User: The target is a GIY-YIG domain-containing protein from Amycolatopsis mediterranei.

Target sequence: MFNSTRDAITELIGSKTGGQSRTVRTDMLDDIRGGVGVYVTESADGRTLYIGSVYRPNNPLGIRAHLREHLGRAENSGWAKITIFPMAGRVAERDVRQVEGIIAIWLVPAQGHAWPRVRRS

Starting binder: MSKVKLFKKLSKAAKDGDNEKIAELIEKLKKVELSEKEKKAFEILLKLWEFVKDADPEDEENELLYFGLSVFLKQAQKKYGATLQDFAQ

Predicted complex (target, then binder):
């Protein structure tokens, strides 16, 4: 992920952050913590593949569990790196999904024509 | 008016939740000659605007939509005035 992209997502999240963003290889998830956040997956050559979110505020390992579940799916076999943006557990689910949706519009992920459903009024 | 100035005004209008100003400035950007990379960035802007234009700017629930638009526009200014190449890779 480019530094400018990381900075833009960090600015978007702002005070809703749950900690510093981290980029990890798909086999290095053991130290990922938190239950609420958004993530961006990339191929080995840096192409954006998928944008997702996690809303498990009562599970301090919810992000890691979600990512492990998704990595088990055949359509995600191209995921090489994941950048995780933790969000505070108090953040409303609507805001988490809205951050996911905005990032997905920004980055145009190769897998994502099924945008997350962001309530529009 | 220059592309840089248009994006600056757009970013401010987005922060202010001024839908009429945003729509006006988008129409001005349609008339400006854009490079191929700038055209891709403009398409992203139009997609974001589709979510924002029907939103009530006085509703606190929509604050994040307007802020997301303003962040995108600020990054466009920084790269090469009006380009958003970092987002559309």
């Amino acid at each position: 992920m480019f530094n400018s992209t990381r900075d833009a997502i960090t600015e978007l999240i702002g005070s809703k952050t749950g900690g510093q963003s981290r980029t990890v290889r798909t086999d290095m998830l053991d130290d990922i913590r938190g239950g609420v956040g958004v993530y961006v997956t990339e191929s080995a050559d840096g192409r954006t593949l998928y944008i997702g979110s996690v809303y498990r505020p009562n599970n301090p390992l919810g992000i890691r569990a979600h990512l492990r579940e998704h990595l088990g799916r055949a359509e995600n076999s191209g995921w090489a790196k994941i950048t995780i943006f933790p969000m505070a557990g108090r953040v409303a689910e609507r805001d988490v999904r809205q951050v996911e949706g905005i990032i997905a519009i920004w980055l145009v992920p190769a897998q994502g024509h099924a945008w997350p459903r962001v309530r529009r009024s | 008016m220059s592309k840089v100035k248009l994006f600056k005004k757009l970013s401010k209008a987005a922060k202010d939740g001024d839908n009429e100003k945003i729509a006006e400035l988008i129409e001005k950007l349609k008339k400006v000659e854009l490079s191929e990379k700038e055209k891709k960035a403009f398409e992203i802007l139009l997609k974001l605007w589709e979510f924002v234009k029907d939103a009530d700017p006085e509703d606190e629930e929509n604050e994040l939509l307007y802020f997301g638009l303003s962040v995108f526009l600020k990054q466009a200014q920084k790269k090469y005035g009006a380009t958003l190449q970092d987002f559309a890779q």

All structures and effects here are computed, and none has been confirmed by experiment.

What do E50F, E61F and F72A do to the binder? Glu50 has no steady contact, Glu61 forms a salt bridge with target Arg94, and Phe72 rests against target Trp106.

Expert: They are predicted to impair binding severely, leaving no reliable placement. Losing both a charge pair and an aromatic contact may be responsible.

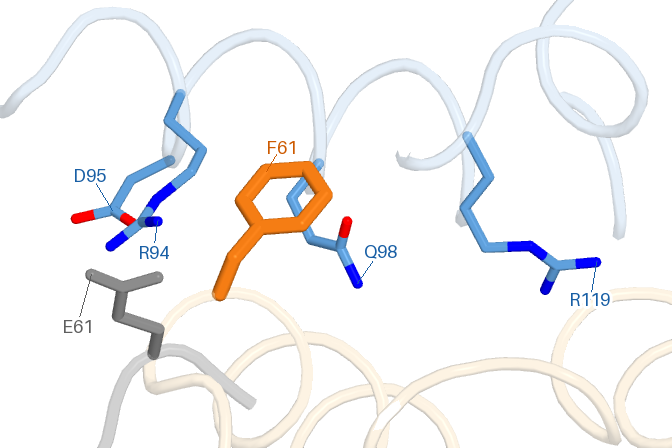
E61F near target Arg94, Asp95 and Gln98, with old side chains gray, new ones orange and target residues blue. The close-ups each come from a single predicted structure, whose polar contacts are dashed; the discussion ignores those that don't recur across predictions.

User: What about F51L and L84F? Phe51, in helix 3, touches target Ile105, while loop residue Leu84 has no regular partner.

Expert: Predicted binding is greatly improved, and this design becomes the parent sequence. Leu51 keeps target Ile105 and adds Pro116 and Val118, perhaps fitting that nonpolar patch better. Phe84 makes no lasting contact, but neither substitution is isolated.

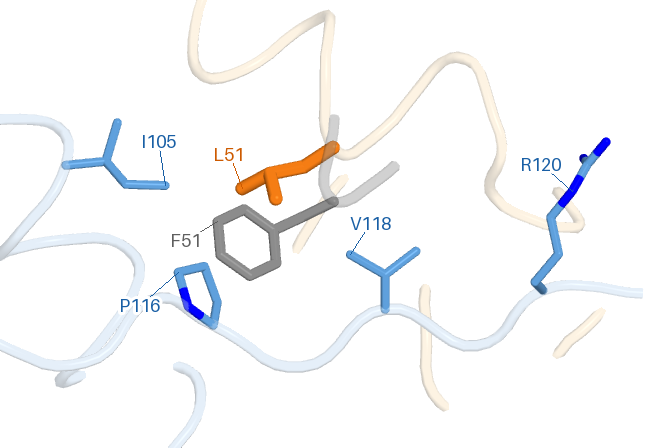
F51L with target Ile105, Pro116 and Val118.

User: And D59F, L64E and Q75W? Asp59 meets target Arg119, Leu64 meets Asp95 and Gln98, and Gln75 grazes Ser4, Asp7 and Ala8.

Expert: The design ranks far lower, without a dependable pose, so the parent sequence stays. Glu64 may put a repelling charge beside target Asp95.

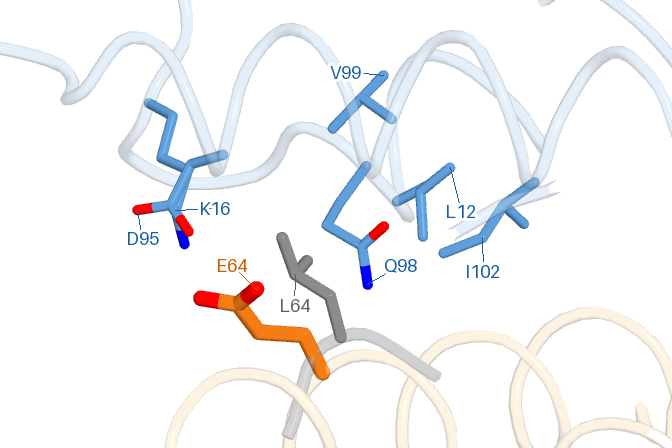
L64E overlaid on the parent pose, near target Leu12, Asp95 and Gln98.

User: How do D54N and A55P fare? Loop residue Asp54 brushes target Arg120, and Ala55 brushes Val118, Arg119 and Arg120.

Expert: The predicted effect is negative. Neither new residue holds a contact. Removing an acid near arginines, or stiffening the loop with proline, could explain it.

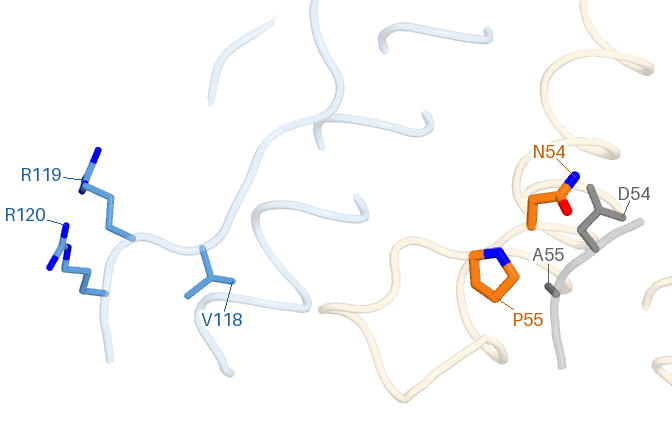
D54N and A55P beside target Val118, Arg119 and Arg120.

User: What of F72M and F87W? Phe72 contacts target Trp106, and Phe87 contacts Thr5, Ala8, Trp106 and Leu107.

Expert: Predicted binding is sharply reduced. Trp87 trades target Leu107 for Ser4, Met72 hardly reaches Trp106, and binder Leu48 loses it. Looser packing around that tryptophan is a likely cause.

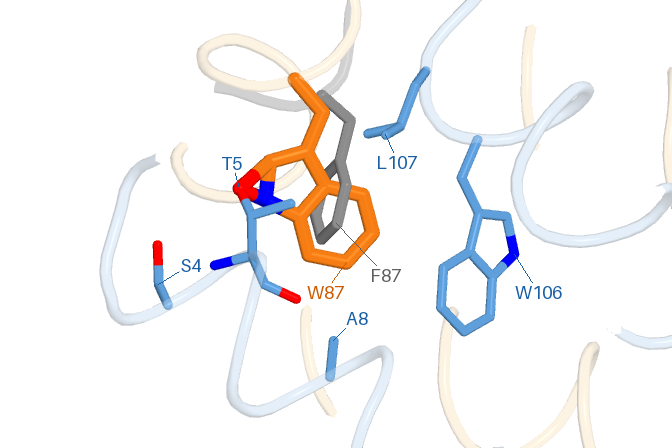
F87W among target Ser4, Thr5, Ala8 and Trp106.

User: Consider K53W, D59W and F72V. Lys53 has no steady contact, Asp59 touches target Arg119, and Phe72 touches Trp106.

Expert: This ranks far lower, with no trustworthy pose. Every Phe72 replacement so far fares badly, suggesting that its ring matters, though other substitutions always accompany it.

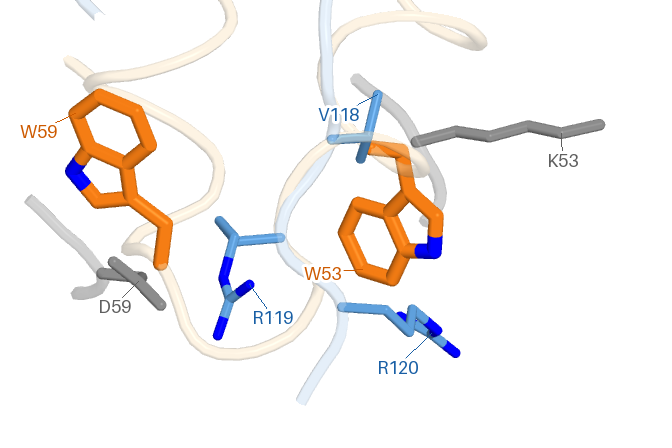
D59W and K53W overlaid on the parent pose, near target Val118, Arg119 and Arg120.

User: What happens with F67I and V71I in helix 4? Phe67 touches target Glu11 and Leu12, and Val71 touches Ala8, Glu11 and Trp106.

Expert: The pair is predicted to improve binding and enters the parent sequence. Ile67 retains only target Leu12, while Ile71 adds Leu12 to its existing partners. Its extra carbon may fill the space better.

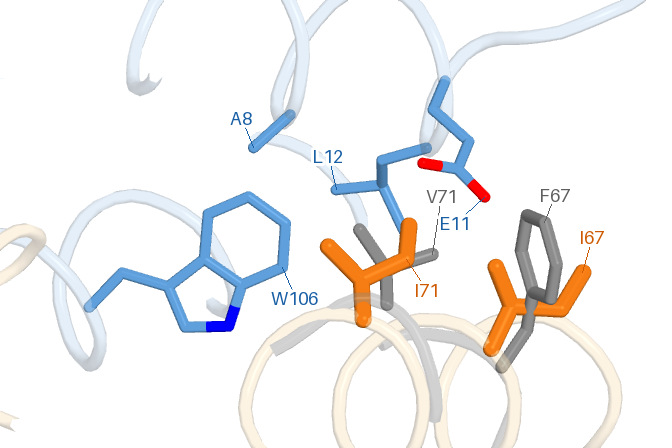
V71I and F67I against target Ala8, Glu11, Leu12 and Trp106.

User: And L51W, G68Y and I71E? Leu51 contacts target Ile105 and Trp115, Gly68's backbone hydrogen-bonds to Trp106, and Ile71 contacts Ala8, Glu11, Leu12 and Trp106.

Expert: The predicted effect is strongly negative, and the placement is uncertain. Larger rings may crowd the interface, while Glu71 would bring charge into a largely nonpolar site.

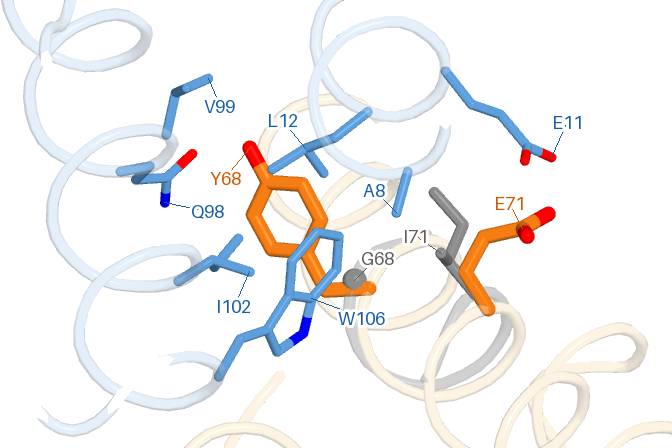
G68Y and I71E overlaid on the parent pose, near target Leu12, Ile102 and Trp106.

User: What do D86Q and F87P change? Asp86 has no regular partner, and Phe87 lies against target Ala8 and Trp106.

Expert: Predicted binding is essentially unchanged, so neither is kept. Both new residues lack steady contacts, which suggests the ring at 87 is dispensable.

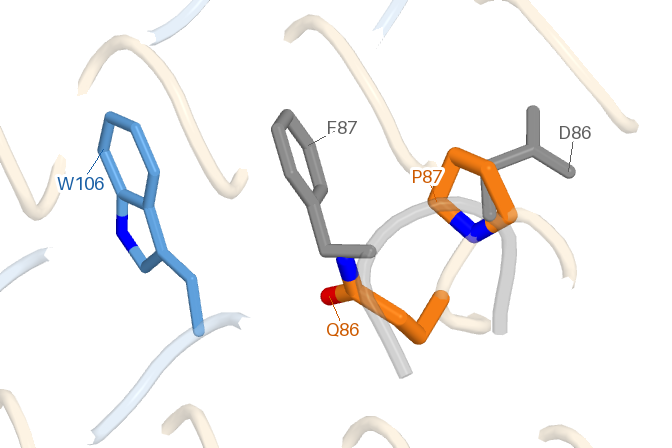
F87P and D86Q near target Trp106, with the old binder overlaid on the new pose.

User: How about L65H, I67G and D86E? Leu65 touches target Ile102 and Trp115, Ile67 touches Leu12, and Asp86 nothing consistently.

Expert: Predicted binding is heavily reduced, and no convincing pose emerges. Histidine may suit the nonpolar patch poorly, and glycine removes a side chain and can destabilize a helix.

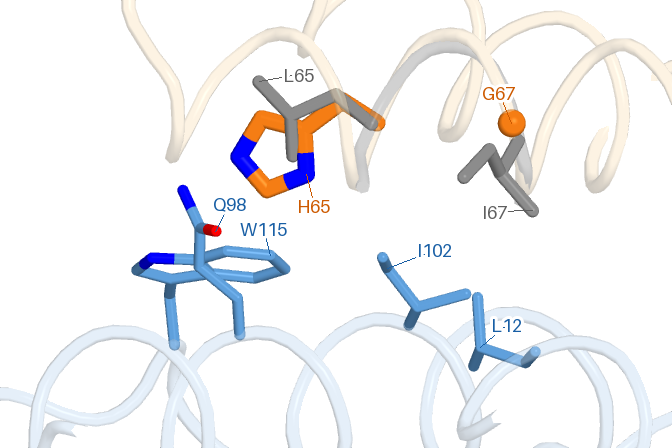
L65H and I67G overlaid on the parent pose, near target Leu12, Ile102 and Trp115.

User: What about I67K, Y80P and F87Q? Ile67 contacts target Leu12, Tyr80 has no lasting contact, and Phe87 contacts Ala8 and Trp106.

Expert: The design ranks higher and becomes the parent sequence. Lys67 still touches target Leu12 and hydrogen-bonds to the backbone of Glu11 and Leu12. Gln87 meets target Phe2 and hydrogen-bonds to Ser4, while Pro80 stays unengaged. Binder Phe84 also gains target Thr5. The new polar bonds plausibly help.

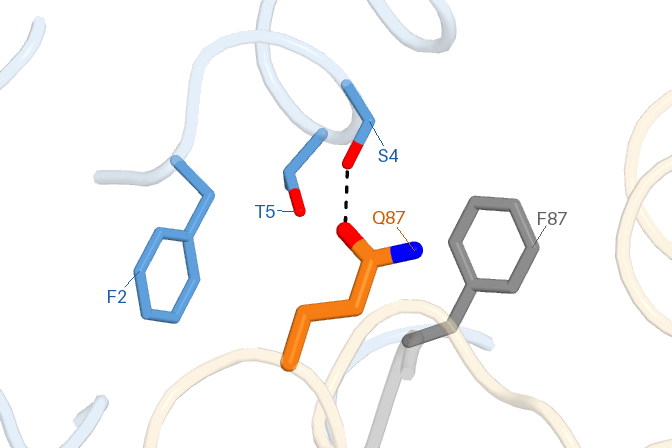
F87Q near target Phe2, Ser4 and Thr5, with the old binder overlaid on the new pose.

User: And I44E, L51H and A88S? Ile44 touches target Ile105 and Val108, Leu51 touches Ile105 and Trp115, and Ala88 nothing steadily.

Expert: They are predicted to impair binding greatly, and the pose shifts. His51 keeps its partners and Ser88 hydrogen-bonds to target Leu107's backbone, but Glu44 only skims Trp106 and binder Gly68 loses its hydrogen bond. Polar groups probably suit the Ile105 patch poorly.

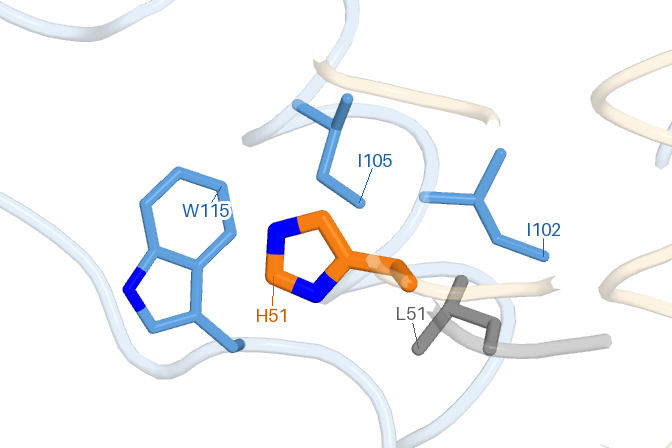
L51H with target Ile102, Ile105 and Trp115.

User: What do F7Y and A82F do? Neither Phe7, in helix 1, nor loop residue Ala82 regularly touches the target.

Expert: Predicted binding is improved, and both join the parent sequence. Neither new residue makes a steady contact, though binder Glu61 gains packing with target Arg94 and Gln87 a hydrogen bond to Thr5. Any influence seems indirect.

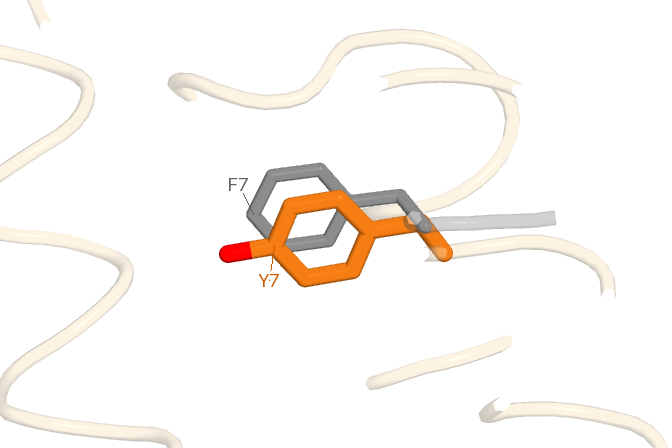
F7Y, with no target residue close enough to draw.

User: How do D54E and E61M compare? Asp54 grazes target Ser121, and Glu61 lies along Arg94, forming a salt bridge.

Expert: The predicted effect is neutral, and neither is adopted. Glu54 has no steady partner. Met61 still touches target Arg94 and makes a backbone hydrogen bond to it, so the salt bridge appears replaceable.

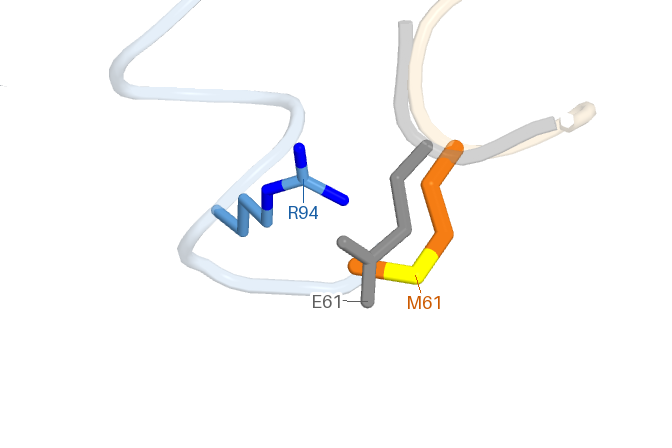
E61M beside target Arg94.

User: What of L51I, I71M and F84W? Leu51 contacts target Ile105 and Trp115; Ile71 contacts Ala8, Glu11, Leu12 and Trp106; Phe84 contacts Thr5, Ala8 and Trp106.

Expert: Predicted binding is about the same, so the parent sequence stands. All three keep their partners, suggesting tolerance for similar nonpolar residues, although binder Lys74 loses its salt bridge to target Glu11.

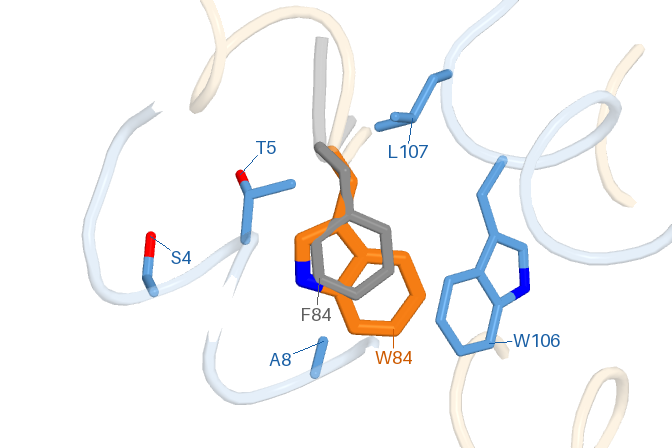
F84W near target Thr5, Ala8 and Trp106.

User: And L48V with L64F? Leu48 touches target Ile105 and Trp106, and Leu64 touches Leu12, Lys16, Asp95 and Val99.

Expert: This design ranks lower. Phe64 adds target Ile13, but Val48 loses Trp106, and binder Ile44 and Leu65 lose Ile105 and Trp115 respectively. Valine may be too short, or phenylalanine too bulky.

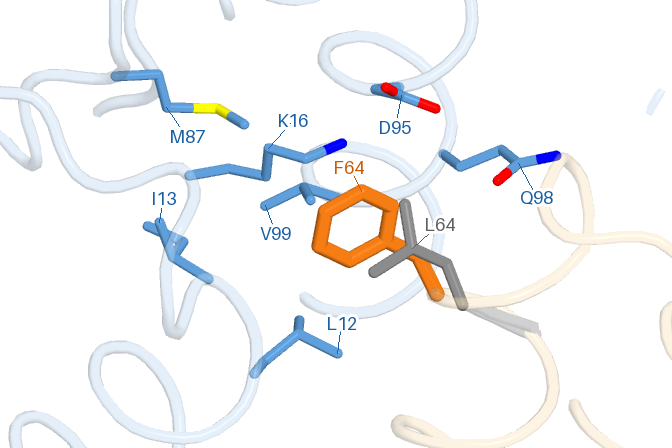
L64F among target Leu12, Ile13, Lys16, Asp95 and Val99.

User: What happens with L48K, L51I and Q87F? Leu48 contacts target Ile105 and Trp106, and Leu51 contacts Ile105 and Trp115. Gln87 touches Phe2 and hydrogen-bonds to Ser4 and Thr5.

Expert: The predicted effect is markedly negative. Ile51 keeps its partners, but Lys48 exchanges its packing for a hydrogen bond to target Ile105's backbone, and Phe87 retains only Phe2. Lost nonpolar contact at 48 and lost hydrogen bonds at 87 may both contribute.

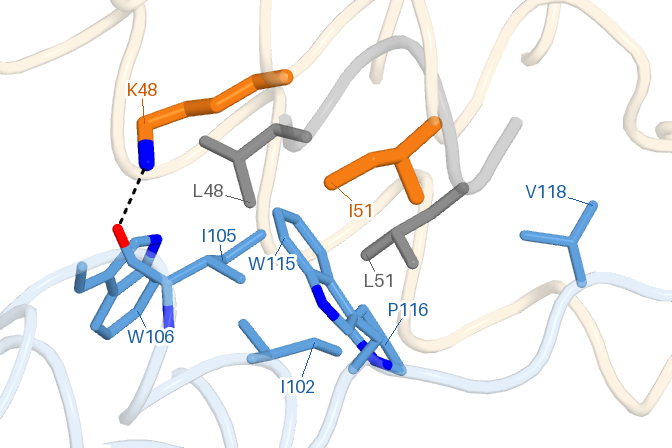
L51I and L48K near target Ile105, Trp106 and Trp115.

User: What about G68R and Q87L? Gly68's backbone hydrogen-bonds to target Trp106, while Gln87 engages Phe2, Ser4 and Thr5.

Expert: Predicted binding is greatly reduced, with no credible pose. Arginine, like tyrosine earlier, probably lacks room at 68, and leucine cannot supply glutamine's side-chain hydrogen bonds.

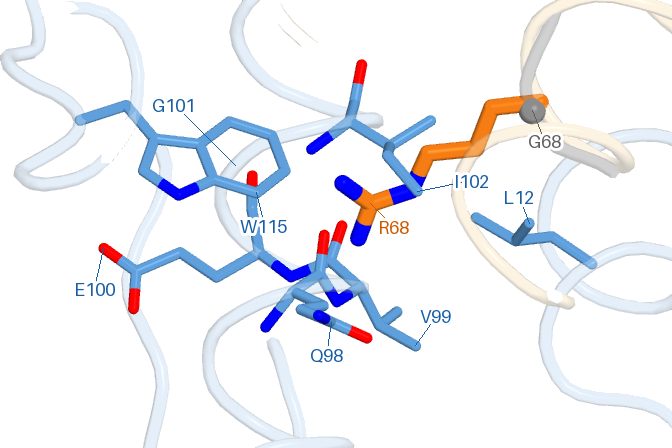
G68R overlaid on the parent pose, near target Gln98, Val99 and Ile102.

User: Which design is best overall, and what does this target want?

Expert: The best carries F7Y, F51L, F67K, V71I, Y80P, A82F, L84F and F87Q. It ranks far higher than the start, with a confidently predicted interface.

Its sequence: MSKVKLYKKLSKAAKDGDNEKIAELIEKLKKVELSEKEKKAFEILLKLWELVKDADPEDEENELLYKGLSIFLKQAQKKPGFTFQDQAQ

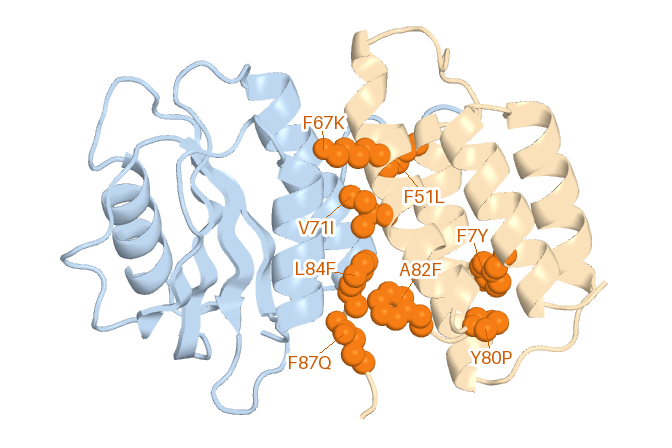
The final complex, with the target pale blue, the binder pale orange and changed side chains as orange spheres.

The predictions favor nonpolar coverage of target Ile105, Trp106 and Trp115, using binder Ile44, Leu48, Leu51, Leu65 and Phe72. Binder Leu64, Ile71 and Phe84 extend that coverage toward target Leu12 and Ala8, and position 68 appears best left as glycine. Around the edge, they favor Lys67 reaching the backbone of target Glu11 and Leu12, and Gln87 bonding to target Ser4 and Thr5, while position 61 accepts glutamate or methionine.

They disfavor charge at binder positions 44, 48, 64 and 71, histidine at 51 or 65, bulk at 68, and loss of the ring at 72. Because the substitutions come in groups, each of these preferences is an inference.